# Nanobody variants against a Bacillota thioredoxin family protein

Target, a thioredoxin family protein from Bacillota: MSIKILGSGCKNCVTLTENTEKALEELEMEAEIVKVTDFQDIMAYGVMSTPALVINEKVVSYGKVLKPKKIKVLLEKQDRGEGYE

Starting nanobody, numbered sequentially along the chain: QVQLVESGGGLVQAGGSLRLSCAASGRDADLLVSGWFRQAPGKEREIVGAIDVDDEEIYYADSVRGRVTISRDYAQNTVYLQMNSLKPEDTAVYYCAAGTVLRGGDIYEREQYDYWGQGTQVTVSS

Here is the predicted structure of the unmutated complex.
């Protein structure tokens, strides 16, 4: 399981990271959260705004701060149905 | 790629009901938002209703509120639009739409949707 947070380290990026950590804890999942702060690397994902959440190299959200419940749902979908896209 | 196929359209008398279905196909279609739009002749495409990945957020346009219900069957990757008390002004081509990314803004916005069906005609006679 690969998890990345795209953003420059703003308040919303920190909050999304914390919510993602809480979602992992509640699911009893172990995964390293990688922060991507370089502008060129962020743009390569094609997001229109930050913060963004990337799970297994698929952008699942951008431009909003997801709450832990929603992140848990997204993590569960990826864990169950390992998608190829 | 995700393909969306609508079914359930047709001709119905005013006051009647129809249930539209939208089947998603494609390898590992991972839909995070689903919506129904409609377009009447000479008008712009408009939102009817939308639902997000865990049914936590649901939107209905004011013109149909109280008369439609959007729901989802996750096992079949199918989204339904139950329409009741149909009126002649509901006559339109109804389009299923889906997105695989949750974006800032609201789920009723067209920008949330990456995939669109071909549409199914609904005609309500008086």

All structures and effects on binding described here are computational predictions, not measurements.

## L31->F, R103->Y, Y108->D and R110->E

This variant is expected to be a much weaker binder than the starting design, which remains the baseline. Binder R103 in CDR3 originally hydrogen-bonds to and lies against target Y62, L31 grazes target K77, and the other two make no steady contact. The variant cannot be placed reliably, and no single mutation can be blamed.

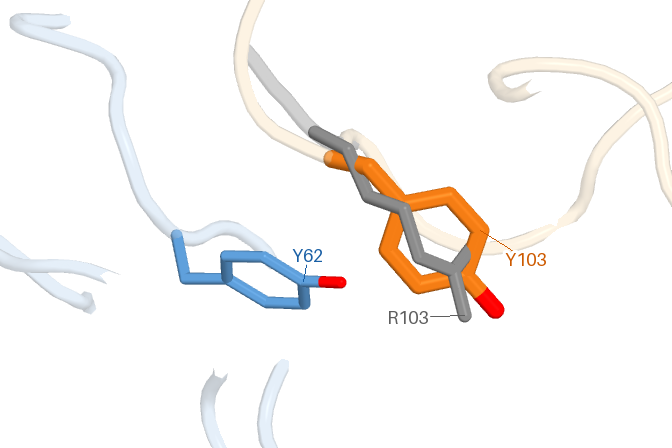
R103->Y near target Y62, with the old side chain gray, the new one orange and target residues blue. Dashes in these pictures mark polar contacts in a single prediction; the description keeps to bonds found in a majority of the models.

## L31->E and L102->F

Predicted affinity is far lower. In the baseline, CDR3 residue L102 forms backbone hydrogen bonds with the target strand V60 to Y62, while nestling against target S61, K70 and L74. The variant's pose is uncertain. Phenylalanine may fit this site poorly, though the CDR1 glutamate could contribute.

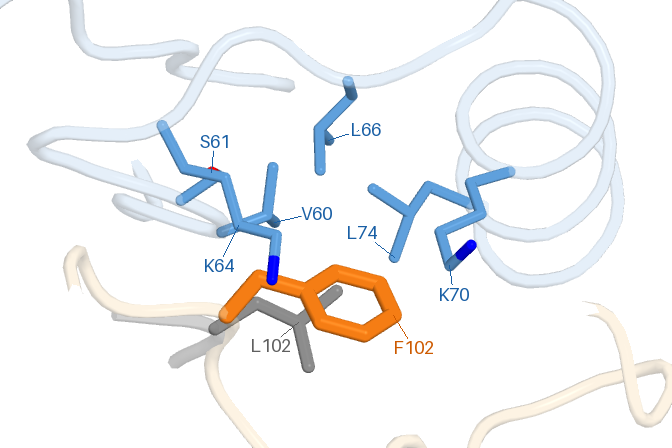
L102->F among target V60, S61, K70 and L74.

## D30->I and R103->K

This pair scores above the baseline and replaces it. In CDR1, D30 gives up a salt bridge with target K77 and a hydrogen bond to Q78, and I30 rests against K77 and G83 instead. K103 stays against target Y62, trading the hydrogen bond there for a backbone one to K64. Binder E56 gains a salt bridge to target K69 and V101 reaches target V60, while L32 leaves target K77. Isoleucine may suit the lysine's aliphatic stem, but either mutation could be responsible.

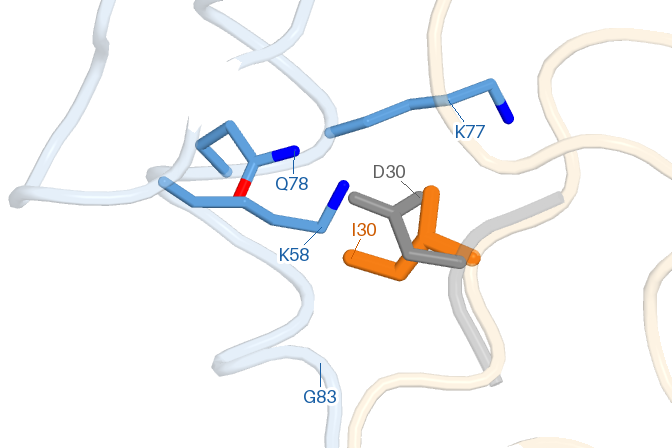
D30->I beside target K77, Q78 and G83.

## D52->L and E56->Y

These CDR2 mutations are predicted to impair binding severely. Both acidic residues form salt bridges with target K70, and E56 also with K69. Their neutral replacements yield no dependable pose, suggesting that these lysines need negative partners.

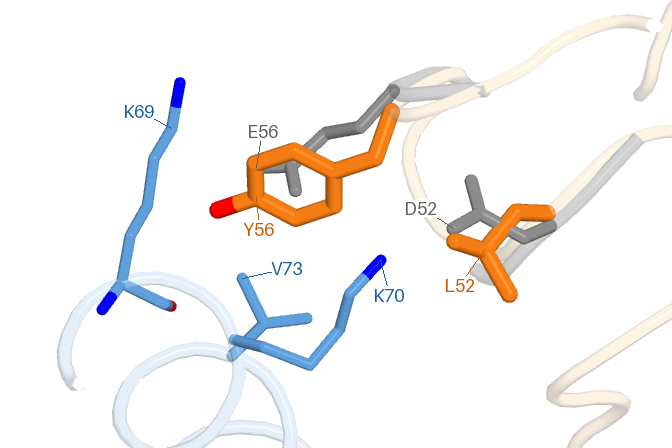
E56->Y and D52->L, overlaid on the earlier pose, near target K69, K70 and V73.

## A29->G and D52->W

The variant scores below the baseline. W52 only brushes target K64 and K70, and the salt bridge is gone. Binder position 29 stays marginal, while I30 gains contact with target E82. The lost charge pair is the likelier cause.

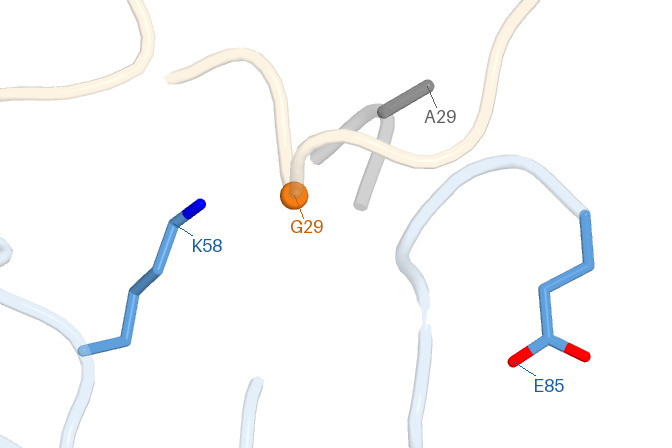
A29->G with target K58 and E85.

## G104->D

Predicted affinity is essentially unchanged, so glycine stays. This CDR3 position keeps its backbone hydrogen bond with target Y62. Aspartate adds contact with target G63, and binder G105 gains a backbone hydrogen bond to target K64, without evident benefit.

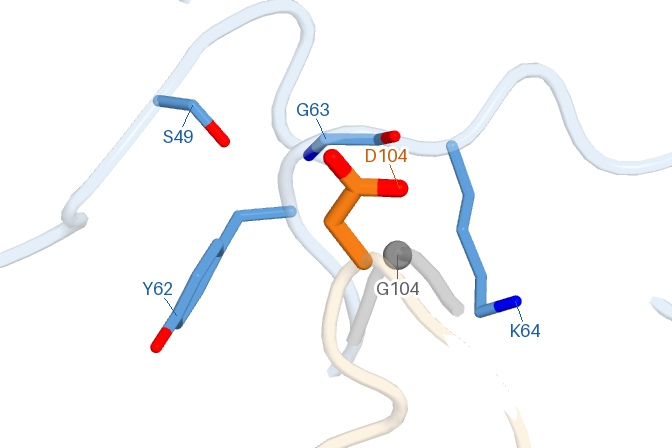
G104->D beside target Y62, G63 and K64.

## L102->N

On its own, this mutation is expected to make a far weaker binder. The complex can no longer be modelled with confidence. Asparagine is close to leucine in size but polar, which suggests that the site between target S61, K70 and L74 needs a well-fitting hydrophobic group.

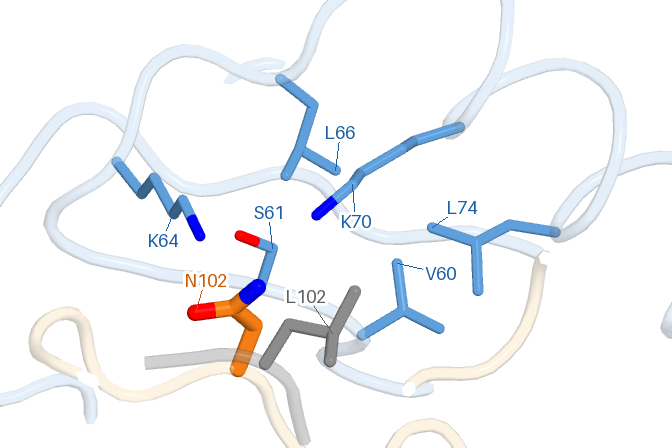
L102->N among target V60, S61, K70 and L74.

## V33->L, G99->S, T100->Q and D106->P

Together these are predicted to improve binding, and all four enter the baseline. T100 in CDR3 has a backbone hydrogen bond to target K58, whereas Q100 just skims target V59 and V60. The other positions make no steady contact before or after, and binder K103 loses its bond to target K64. The contacts do not explain the gain; a change in loop shape is one possibility.

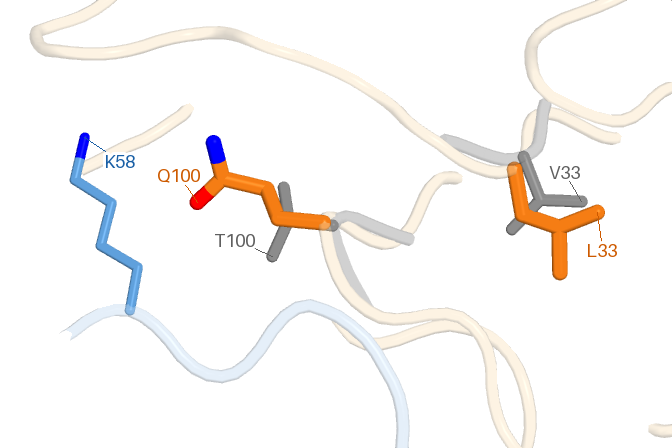
T100->Q and V33->L, with target K58.

## L32->M, V53->N, D54->N and Q100->F

The variant scores far below the baseline and has no trustworthy pose. In the baseline, binder L32 touches target V60 and L74, V53 lies along the helix at K70, V73 and K77, and D54 forms a salt bridge with K70. Q100 is peripheral. Losing both a hydrophobic residue and a charge from CDR2 is a plausible cause, though not an isolated one.

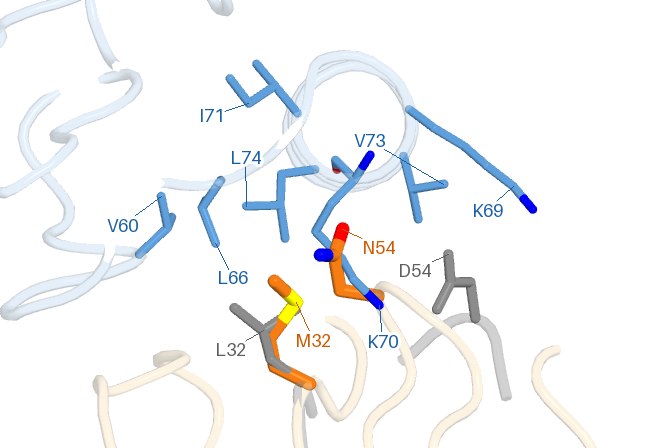
D54->N and L32->M, overlaid on the earlier pose, near target V60, K70, V73 and L74.

## D55->G

Predicted affinity is higher, and this variant becomes the baseline. Neither residue at this CDR2 position contacts the target steadily, and binder V53 loses its contact with target K70. The contacts offer no explanation, but glycine might ease the turn between binder D54 and E56.

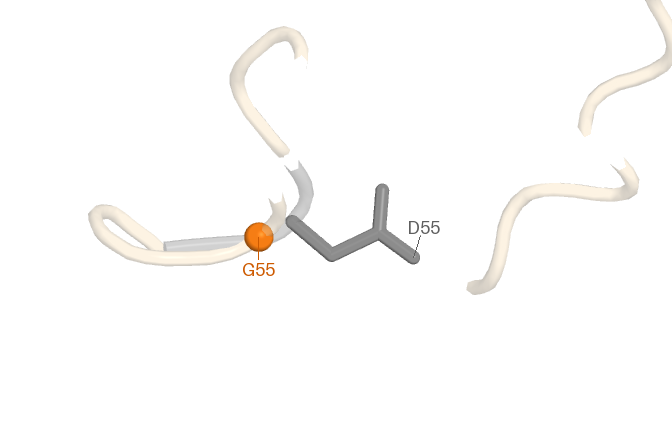
D55->G, with no target residue close enough to be drawn.

## L32->I and V101->K

This variant is expected to be a weaker binder. I32 keeps leucine's contacts with target V60 and L74. In CDR3, K101 meets target V59, V60 and Y62, where valine meets S61 and Y62. The side chain of neighboring L102 loses contact with target S61 and L74, so the mutations may unseat it.

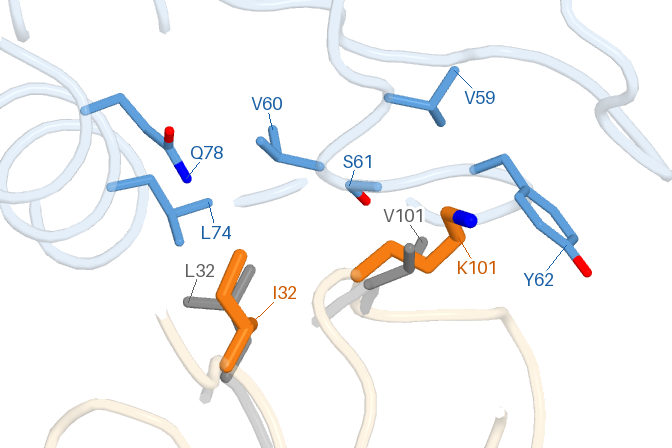
V101->K and L32->I against target V59 to Y62 and L74.

## D54->Q and L102->H

Binding is predicted to be greatly impaired, and the pose is unresolved. Glutamine removes a negative charge beside target K70, while histidine puts a polar ring in the leucine's site. The latter fits the L102->N result, although both mutations may matter.

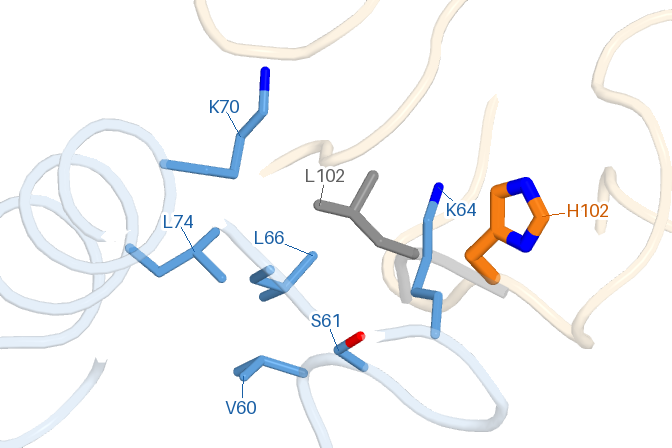
L102->H, overlaid on the earlier pose, among target V60, S61, K70 and L74.

## G104->N

The variant scores level with the baseline and is not kept. Like aspartate, asparagine preserves the backbone hydrogen bond to target Y62 and touches G63. This position appears to contribute mainly through its backbone.

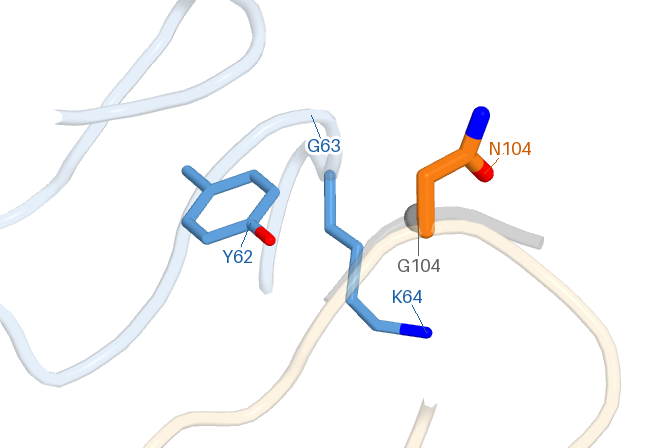
G104->N beside target Y62, G63 and K64.

## D52->P and D54->Y

Predicted affinity is much lower, with no reliable placement of the binder. Both aspartates pair with target K70 in the baseline, and neither replacement is charged. Proline may also distort CDR2.

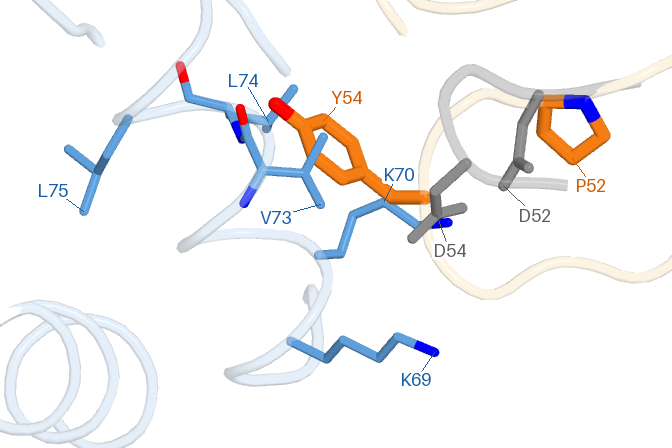
D54->Y and D52->P, overlaid on the earlier pose, near target K69, K70 and V73.

## D28->T and D52->Q

This pair scores far below the baseline. Q52 makes a hydrogen bond to target K70 in place of the salt bridge, the pose shifts, and binder D54 no longer lies against that lysine. Binder position 28 remains marginal, moving from target K58 to E82. A neutral hydrogen bond seems a poor substitute for the charge, though D28->T may contribute.

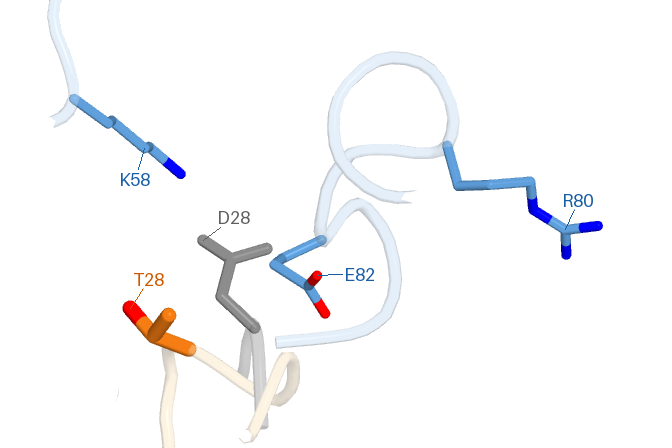
D28->T with target K58, R80 and E82.

## I30->Y

No appreciable change in binding is predicted, and isoleucine stays. I30 now lies against target K77 and Q78, while tyrosine keeps only K77. Binder D28 comes near the like charge of target E82, and D54 leaves target V73. Position 30 seems to tolerate a ring without profiting from it.

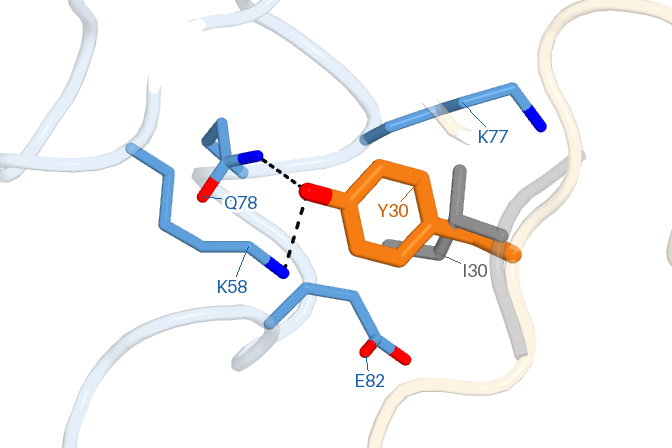
I30->Y near target K77, Q78 and E82.

## I30->F, L32->K, V53->D and D54->E

The combination is expected to be a weaker binder despite several new contacts. F30 additionally reaches target L74 and Y84, and K32 adds a hydrogen bond to target Q78. D53 trades contact with target V73 and K77 for a salt bridge to K70, while the salt bridges of binder residues 54 and 56 move from K70 to K77 and K69, respectively. Placing charges on hydrophobic surface and rearranging the acids may outweigh the additions.

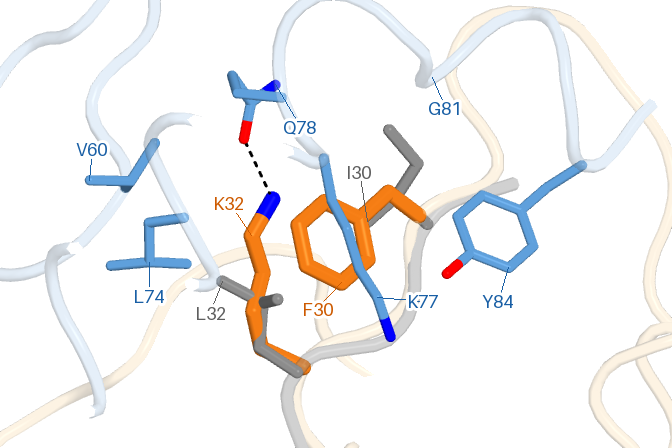
I30->F and L32->K near target V60, L74, K77, Q78 and Y84.

## D54->E and L102->V

Here predicted affinity is far lower. V102 retains the backbone hydrogen bonds but no longer reaches target K70 or L74. Binder E54 and E56 both lack salt bridges to K70. Valine appears too short to fill the site, although the longer acid may share the blame.

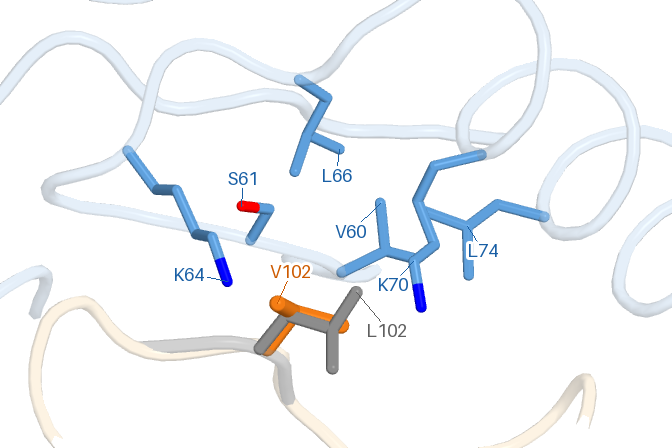
L102->V among target V60, S61, K70 and L74.

## D54->E and V101->I

The variant scores below the baseline. I101 extends valine's contacts to target V59 and V60, while E54 pairs with target K77 instead of K70. Every variant with E54 loses that residue's bridge to K70, which suggests that aspartate has the better length, though this mutation is never tested alone.

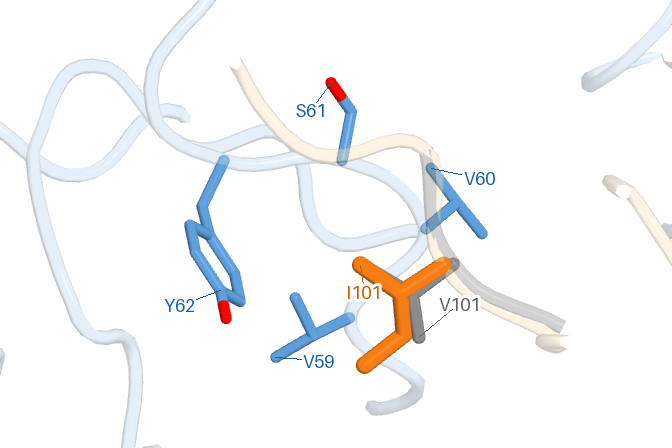
V101->I along target V59, V60, S61 and Y62.

## The best design and what the target favors

The best design carries D30->I, V33->L, D55->G, G99->S, T100->Q, R103->K and D106->P. It is predicted to bind far better than the start, with a confidently modelled interface.

Its sequence is: QVQLVESGGGLVQAGGSLRLSCAASGRDAILLLSGWFRQAPGKEREIVGAIDVDGEEIYYADSVRGRVTISRDYAQNTVYLQMNSLKPEDTAVYYCAASQVLKGGPIYEREQYDYWGQGTQVTVSS

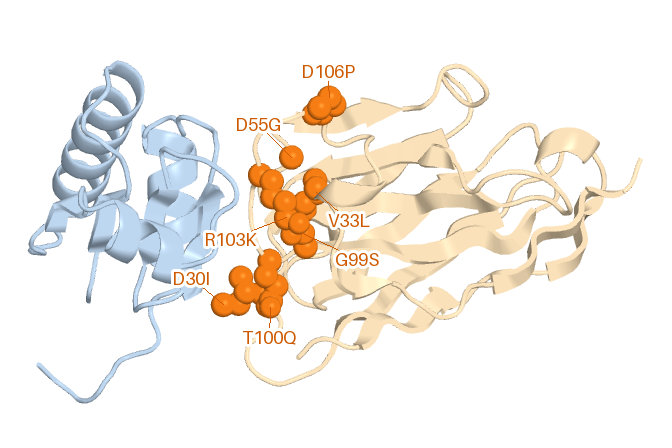
The final complex, with the target pale blue, the binder pale orange and side chains that differ from the start as orange spheres.

The predictions favor a CDR3 that pairs through its backbone with the target strand V60 to Y62, with leucine at binder position 102 filling the space beside target S61, K70 and L74. Binder V101 and K103 lie against target Y62, and position 104 accepts glycine, aspartate or asparagine.

In CDR2, they favor D52, D54 and E56 gathered around target K70, with glycine at the noncontacting position 55. Hydrophobic binder residues cover the neighboring surface: L32 at target V60 and L74, V53 at V73 and K77, and isoleucine or tyrosine at position 30 against K77.

The changes to avoid, judged mostly from combined mutations, are polar, aromatic or shorter residues at 102, neutralizing the acids around target K70, lengthening D54, and charges at 32, 53 or 101. Added contacts alone are no guide to higher predicted affinity.